A tyrosine on a loop between strands marked the binding site on the target, the carbon storage regulator from Pseudomonas. The binder was an antibody Fv. All structures were predicted, and every outcome was computed from their interfaces rather than measured.

Target sequence: MMILLDPGSGLAVNPQDISTMRIDQVQSYEGVVLLLQIRMRTGEQLTISGHRDRPVSLLHKQLLEAK

Starting design: VH: EVQLVESGGGLVQPGGSLRLSCAASGFTVSRSRMNWVRQAPGKGLEWVGEILPIFLSSTTHYAESVKGRFTISRDDSKNSLYLQMNSLKTEDTAVYYCARFPFVLFNPMTEEENKSPWGQGTTVTVSS VL: DIVMTQTPLSLSVTPGQPASISCKSSQSLLRSDGRNILNWVLQKPGQSPQRLIYEASKRDSGVPDRFSGSGSGTDFTLKISRVEAEDVGVYYCMQTRRLPTFGQGTKLEIK

Predicted structure:
């Protein structure tokens, strides 16, 4: 089952292939941005910022609840 | 191992155009804060511009001295960074470097997230 | 833009002696979590630049412990406790809190 991480690019992952996740913060020029950091079992690192309809916290919860 | 390699430098007349390339290996350019920095002969380092990671909307910023004349772009499939230079002036004569300037996260960063490589540079000479 | 001002612009040092370089920023580089977003970069003769120090005081991998960075807010210092011949080059402070800017550089020579 694939979960869409980024609607703009269409990037999607199988949650079963995720090794670790965490929420980070970075200071951008316009304020603090929340990032969802995902390490895949392959070693690939993915970084997702929030979308207005799907904030990082919601996406993080969705990935944790998926099989 | 992390590496950046610039190319495309050369001799060009004032008013001309030139496109520089920067090929990256060992890290993903689209997830990185990538920069162009130049150094005129006998002078210090001068920041030229940046392109932000995709997760910050790939926003570009430029030094005032090059704004409107230079354009930074990225080709994610080739893991490469470009600098399109138009309306070149003799003052643009310099060695041009590409570099990664990592964001400092509020959380602890891995060694990979913190790496700040520079390329070896490519020389642009603008003269009649 | 944040203006970075280095002093001195040139140093001539006897080997084994200390060196100190000052950097002032026109705006605070201190972030709300207590980190200073200030880097020190060395360009050795004929080479491309390389970062030595990040977050004002943290050494990059492979940088000798004779290099130390200190300071906070708008005032920063790079110290070399015992200058060696391999330390020659131009030292730049650089901030990346905002649009990146460099100091003028400090040329270190062996006397």
């Amino acid at each position: 089952m694939m979960i869409l991480l980024d609607p703009g690019s269409g990037l999607a992952v199988n949650p079963q292939d995720i090794s670790t996740m965490r929420i980070d913060q970075v200071q951008s020029y316009e304020g603090v941005v929340l990032l969802l950091q995902i390490r895949m079992r392959t070693g690939e690192q993915l970084t997702i910022s929030g979308h207005r309809d799907r904030p990082v916290s919601l996406l993080h919860k969705q990935l944790l609840e998926a099989k | 191992e992390v590496q950046l390699v610039e190319s495309g430098g050369g001799l060009v007349q004032p008013g001309g155009s030139l496109r520089l390339s920067c090929a990256a290996s060992g890290f993903t350019v689209s997830r990185s804060r990538m920069n162009w920095v130049r150094q005129a002969p006998g002078k210090g380092l001068e920041w030229v511009g940046e392109i932000l990671p995709i997760f910050l909307s790939s926003t570009t910023h430029y030094a005032e001295s090059v704004k409107g004349r230079f354009t930074i772009s990225r080709d994610d499939s080739k893991n490469s960074l470009y600098l399109q230079m138009n309306s070149l002036k003799t003052e643009d004569t310099a060695v041009y470097y590409c570099a990664r300037f990592p964001f400092v996260l509020f959380n602890p960063m891995t060694e990979e997230e913190n790496k700040s490589p520079w390329g070896q540079g490519t020389t642009v000479t603008v003269s009649s | 833009d944040i203006v970075m001002t280095q002093t001195p612009l040139s140093l001539s040092v006897t080997p084994g002696q200390p060196a100190s370089i000052s950097c002032k920023s026109s705006q605070s580089l201190l972030r709300s979590d207590g980190r200073n977003i200030l880097n020190w970069v060395l360009q050795k003769p004929g080479q491309s630049p390389q970062r030595l120090i990040y977050e004002a005081s943290k050494r990059d991998s492979g940088v000798p412990d004779r290099f130390s960075g200190s300071g906070s807010g708008t005032d920063f210092t790079l110290k070399i406790s015992r200058v060696e011949a391999e330390d020659v080059g131009v030292y730049y402070c650089m901030q990346t809190r905002r649009l990146p800017t460099f100091g003028q550089g400090t040329k270190l020579e062996i006397k």

Numbering is sequential along each chain and follows no antibody scheme. Binder residues are marked VH or VL, and unmarked residues are the target's.

At the start, Tyr29 was surrounded by VH Arg33, VH Glu50, VH His61, VL Arg98 and VL Leu99. CDR-H3 lay along the strand from Arg22 to Gln27, while CDR-H1 and CDR-H2 reached Gln45, Thr47 and Ser49. Each mutant was made from, and compared with, the incumbent, the best design so far.

## Mutant 1

Given VH Leu105Trp/Asn107Ile, the binder was predicted to bind worse. In CDR-H3, VH Leu105 had rested on Val26, and VH Asn107 had hydrogen-bonded to Asp24 and the Gln25 backbone. Isoleucine's side chain cannot make such bonds, but the mutant had no reliable pose, so the cause stayed uncertain.

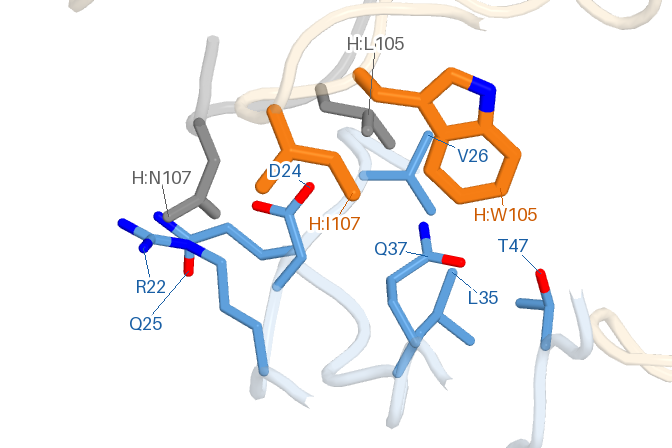
VH Leu105Trp/Asn107Ile near Asp24, Gln25 and Val26, with old side chains gray, new ones orange and target residues blue. The close-ups each come from a single predicted structure, whose polar contacts are dashed; some don't hold up in repeat predictions, and the text doesn't count them.

## Mutant 2

There was reason to expect stronger binding from VH Leu52Trp/Val104Leu, which became the incumbent. Both old residues had only grazed the target. VH Trp52 in CDR-H2 now lay against Ser28 and Tyr29, while VH Leu104 in CDR-H3 packed against Gln27 and hydrogen-bonded to it, backbone to backbone. The backbones of VL Arg98 and VL Leu99 also gained bonds to Tyr29. Either larger side chain may have filled spare room.

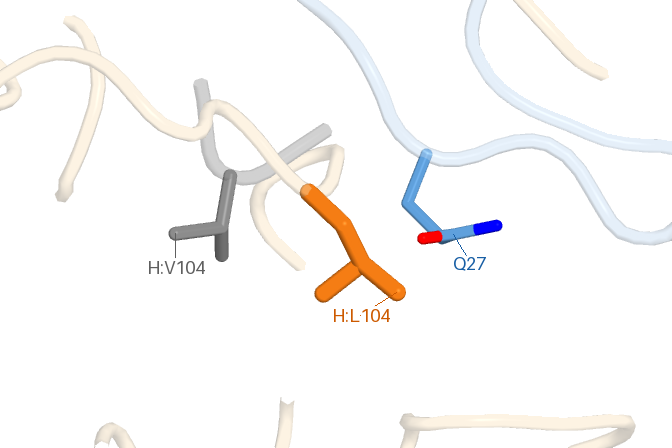
VH Val104Leu beside Gln27.

## Mutant 3

Carrying VH Phe106Asp/VL Arg98Trp, the modelled complex appeared less stable than the incumbent. VH Phe106 had spread over Gln25, Val26, Gln27 and Val32, whereas aspartate kept only Gln25, and VH Leu104 lost its hold on Gln27. VL Trp98 still touched Tyr29 but lacked arginine's bond to its backbone. Either edit could have been responsible.

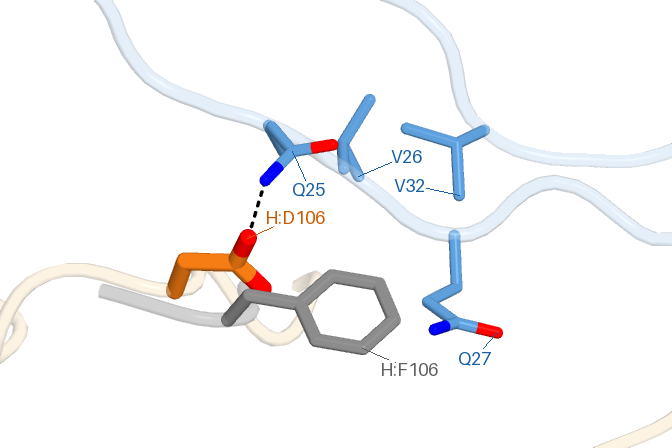
VH Phe106Asp with Gln25, Val26, Gln27 and Val32.

## Mutant 4

For VH Leu104Trp/VL Arg98Trp, binding was expected to fall sharply. The replaced residues had held Gln27 and Tyr29, respectively. Bulky rings may have crowded this stretch, though the mutant could not be placed with confidence.

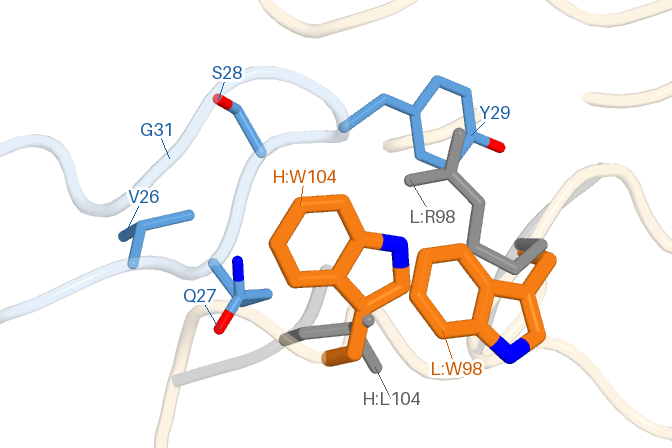
VH Leu104Trp/VL Arg98Trp laid onto the incumbent's pose, near Gln27, Ser28 and Tyr29.

## Mutant 5

The VH Val29Phe/Phe106Leu mutant was predicted to bind less tightly than the incumbent. VH position 29, in CDR-H1, made no lasting target contact before or after. VH Leu106 kept Gln25 but lost Val26, Gln27 and Val32, suggesting that hydrophobicity alone did not replace the ring's reach. An indirect effect of VH Phe29 remained possible.

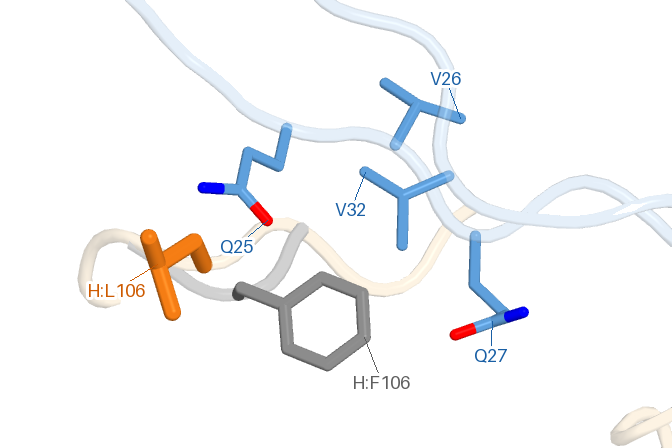
VH Phe106Leu with Gln25, Val26, Gln27 and Val32.

## Mutant 6

By the prediction, VH Leu104Phe/Asn107Ile likely diminished binding greatly. No trustworthy pose showed what became of the old contacts with Asp24, Gln25 and Gln27. As in mutant 1, isoleucine replaced a polar residue beside an acid, plausibly a poor match, but its effect was not isolated.

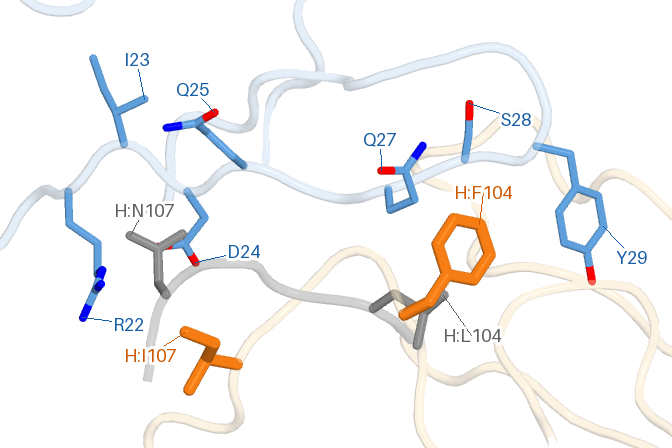
VH Leu104Phe/Asn107Ile laid onto the incumbent's pose, near Asp24, Gln25 and Gln27.

## Mutant 7

Given VH Arg31Leu/Leu104Phe, the binder was expected to bind far worse. VH Arg31 in CDR-H1 had leaned on Gln45 and hydrogen-bonded to Thr47, and leucine did neither. VH Phe104 only skimmed the strand and lost the backbone bond to Gln27. Aromatics there had repeatedly accompanied large predicted losses, though always with a second edit.

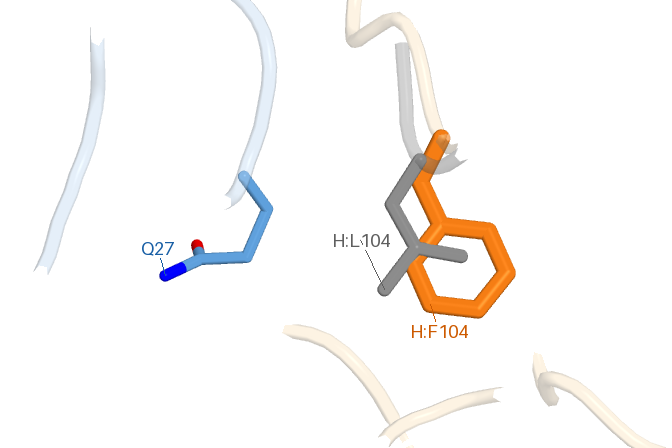
VH Leu104Phe beside Gln27.

## Mutant 8

There was reason to expect much weaker binding from VH Phe55Ser/VL Arg98Val. VH Phe55 in CDR-H2 had covered Leu35 and Thr47, and VL Arg98 had gripped Tyr29. The shorter side chains probably gave up packing at both patches, but no dependable pose confirmed this.

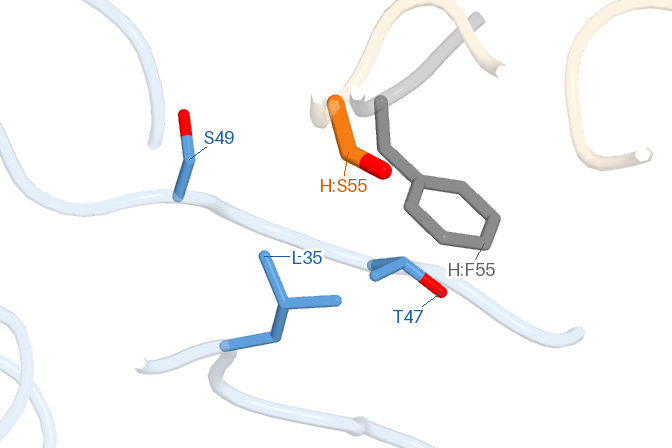
VH Phe55Ser with Leu35, Thr47 and Ser49.

## Mutant 9

Carrying VH Asn107Arg, the modelled complex appeared more stable, and this mutant became the incumbent. Arginine gave up asparagine's bond to the Gln25 backbone, formed a salt bridge with Asp24 and packed against both Asp24 and Arg22. Pairing with the acid apparently outweighed the nearby like charge of Arg22. VH Glu113 also no longer sat close to Asp24, perhaps easing a repulsion.

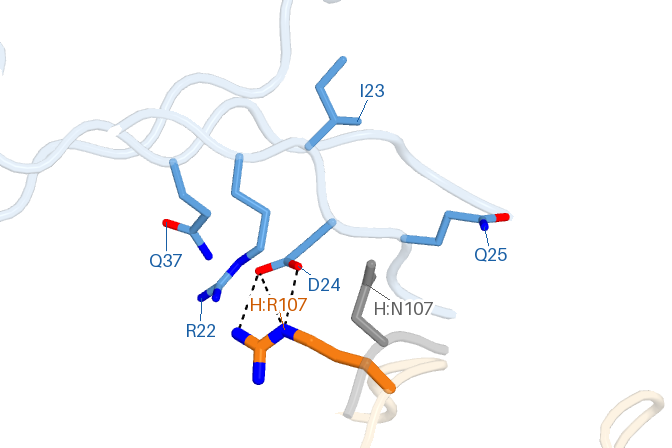
VH Asn107Arg with Arg22, Asp24, Gln25 and Gln37.

## Mutant 10

For VL Arg97Lys, binding was expected to hold, and the incumbent stayed. Both residues merely brushed Tyr29 from CDR-L3, so this swap preserved the charge and had little to disturb.

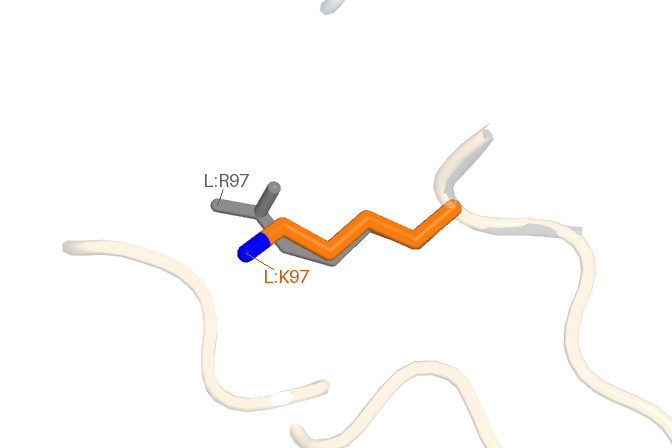
VL Arg97Lys, with no target residue close enough to draw.

## Mutant 11

The VH Arg107Tyr/VL Arg98Gln mutant was predicted to bind far less tightly than the incumbent. It removed the charge that had paired with Asp24 and shortened a side chain that had held Tyr29. Its pose was too uncertain to show the new contacts.

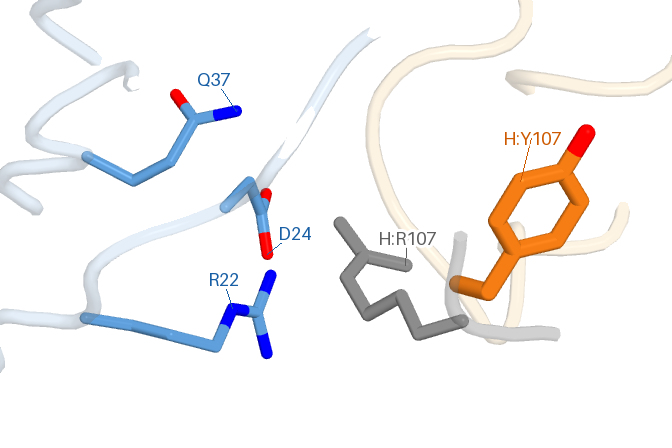
VH Arg107Tyr laid onto the incumbent's pose, near Arg22, Asp24 and Gln37.

## Mutant 12

By the prediction, VH Arg33Tyr/Phe55His likely weakened binding a great deal. VH Arg33 in CDR-H1 had hydrogen-bonded to Tyr29, whereas its replacement only grazed Val26. VH His55 retained the contacts with Leu35, Thr47 and Ser49, but packing against Ser28, Val33 and Asp24 slipped elsewhere. The lost Tyr29 bond was a plausible cause, although the more polar histidine could have contributed.

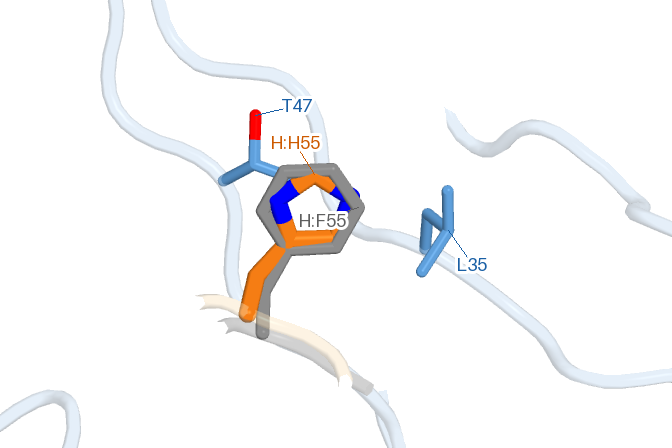
VH Phe55His with Leu35 and Thr47.

## Mutant 13

Given VH Arg107Tyr alone, the binder was predicted to bind far worse. Tyrosine still lay against Arg22 and Asp24 but could not form the salt bridge, which suggested that charge mattered more than bulk here. This edit could by itself have accounted for mutant 11.

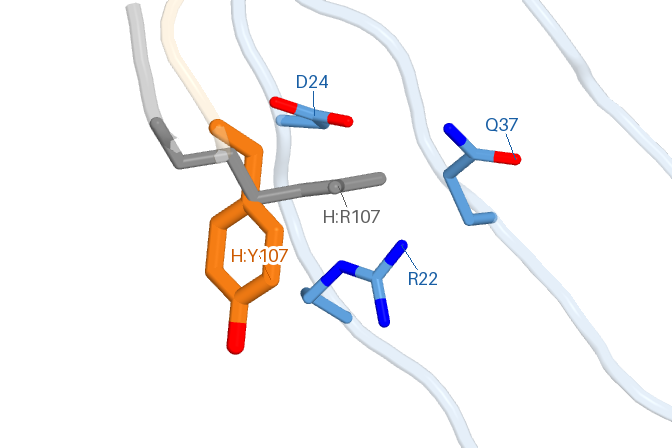
VH Arg107Tyr with Arg22, Asp24 and Gln37.

## Mutant 14

There was reason to expect weaker binding from VH Arg31Lys/Trp52Leu. VH Lys31 kept the charge but lost the hydrogen bond to Thr47, and VH Leu52 lost the ring's packing against Ser28 and Tyr29. Both replacements seemed to fall short of their partners, though their effects could not be separated.

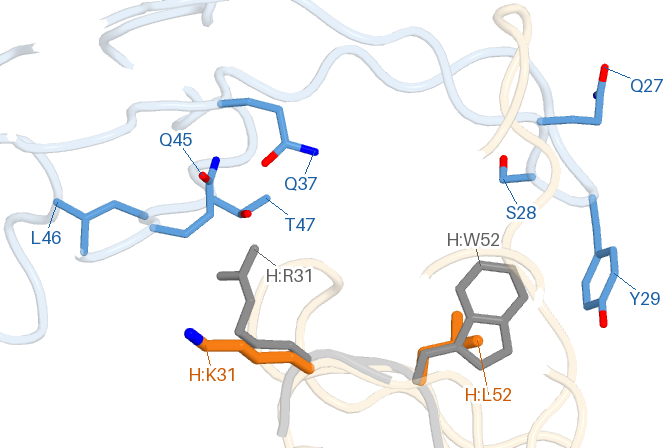
VH Arg31Lys/Trp52Leu with Ser28, Tyr29, Gln45 and Thr47.

## Mutant 15

Carrying VH Phe106Asn, the modelled complex appeared about as stable as the incumbent, which was retained. Asparagine kept the backbone pairing with Gln25 and lost packing against Val26, Gln27 and Val32, as aspartate and leucine had. Unlike them, it added hydrogen bonds to Gln25 and Gln27, which may have made up the difference.

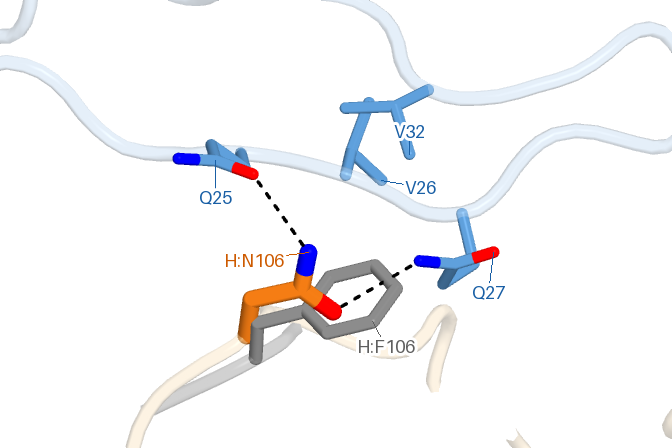
VH Phe106Asn with Gln25, Val26, Gln27 and Val32.

## Mutant 16

For VH Phe103Leu/VL Arg31Leu, binding was expected to rise, and both edits were carried forward. VH Leu103 in CDR-H3 lightly touched Val26, where the incumbent's phenylalanine had no stable contact. VL Leu31 in CDR-L1 rested on Gln27, as arginine had. These small changes explained little, but VH Leu56 and VH Leu105 settled onto Val26. That hydrophobic packing may have helped, though it also appeared in mutants 13 and 15 without a gain.

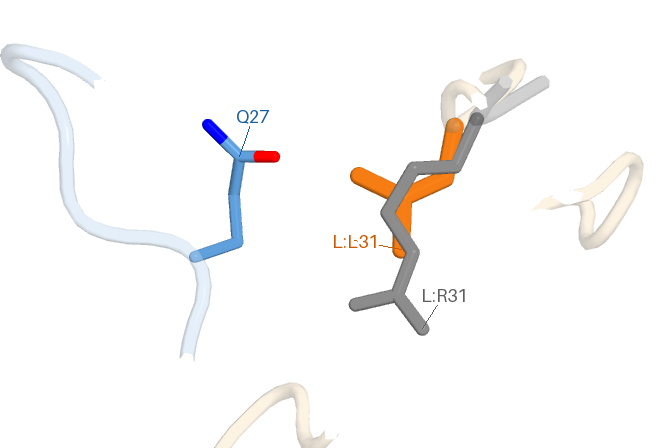
VL Arg31Leu beside Gln27.

## Mutant 17

The VL Leu99Phe/Pro100Met mutant was predicted to bind about as tightly as the incumbent and was not kept. VL Phe99 stayed against Tyr29 and gained a backbone hydrogen bond to it, while VL Arg98 lost its own bonds there, perhaps an even trade. VL Met100 gave up only proline's faint contact with Tyr29.

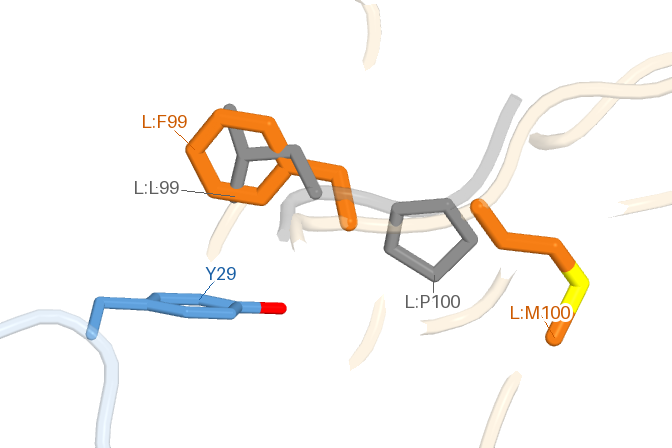
VL Leu99Phe/Pro100Met beside Tyr29.

## Mutant 18

By the prediction, VH Phe106Tyr likely had little effect on binding, and the incumbent stood. Tyrosine kept the contacts with Gln25 and Gln27, and exchanged packing against Val26 and Val32 for a hydrogen bond to Gln27. As with asparagine, a polar contact seemed to offset lost packing.

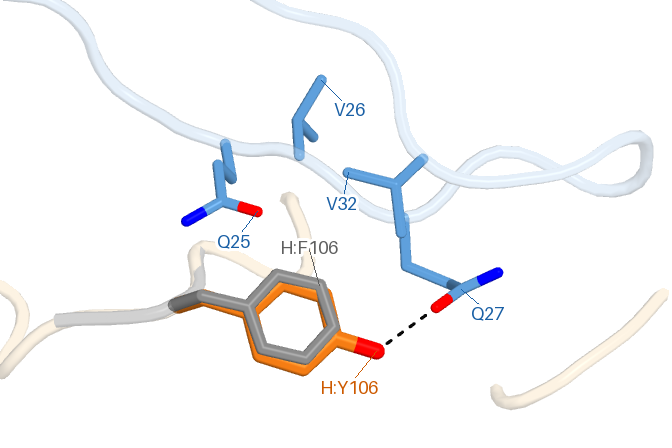
VH Phe106Tyr with Gln25, Val26, Gln27 and Val32.

## The final design and what the target favored

The best design was mutant 16, carrying VH Leu52Trp/Phe103Leu/Val104Leu/Asn107Arg and VL Arg31Leu. It was predicted to bind far better than the start, with a confidently modelled interface.

Final design: VH: EVQLVESGGGLVQPGGSLRLSCAASGFTVSRSRMNWVRQAPGKGLEWVGEIWPIFLSSTTHYAESVKGRFTISRDDSKNSLYLQMNSLKTEDTAVYYCARFPLLLFRPMTEEENKSPWGQGTTVTVSS VL: DIVMTQTPLSLSVTPGQPASISCKSSQSLLLSDGRNILNWVLQKPGQSPQRLIYEASKRDSGVPDRFSGSGSGTDFTLKISRVEAEDVGVYYCMQTRRLPTFGQGTKLEIK

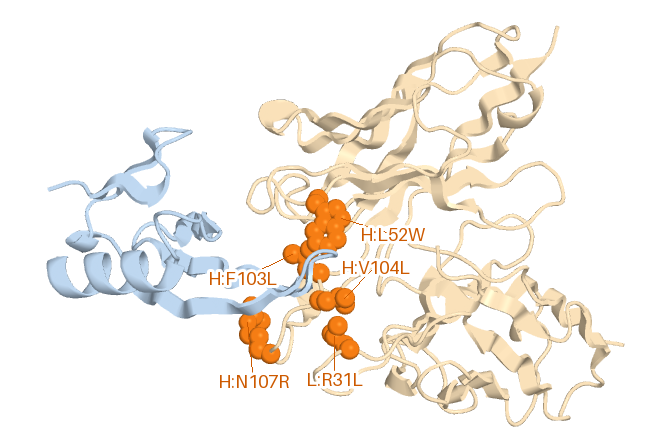
The whole final complex, with the target pale blue, the binder pale orange and side chains that differ from the start as orange spheres.

The predictions favored enclosing Tyr29 with hydrogen bonds from VH Arg33, VH Glu50 and VL Arg98, and with packing from VH Trp52, VH His61 and VL Leu99. Along the adjoining strand, they favored backbone pairing from VH positions 104 and 106, with leucines around Val26 and Gln27. The clearest preference, isolated by single edits, was for positively charged arginine at VH 107, opposite Asp24. VH 106 appeared to need either an aromatic ring or an amide able to bond to the glutamines. The best design also kept VH Phe55 over Leu35 and VH Arg31 bonded to Thr47.

The predictions argued against tyrosine at VH 107. On the weaker evidence of paired edits, they also disfavored isoleucine there, aromatics at VH 104, aspartate or leucine at VH 106, smaller side chains at VH 52 and VH 55, and replacing the arginines at VH 31, VH 33 and VL 98.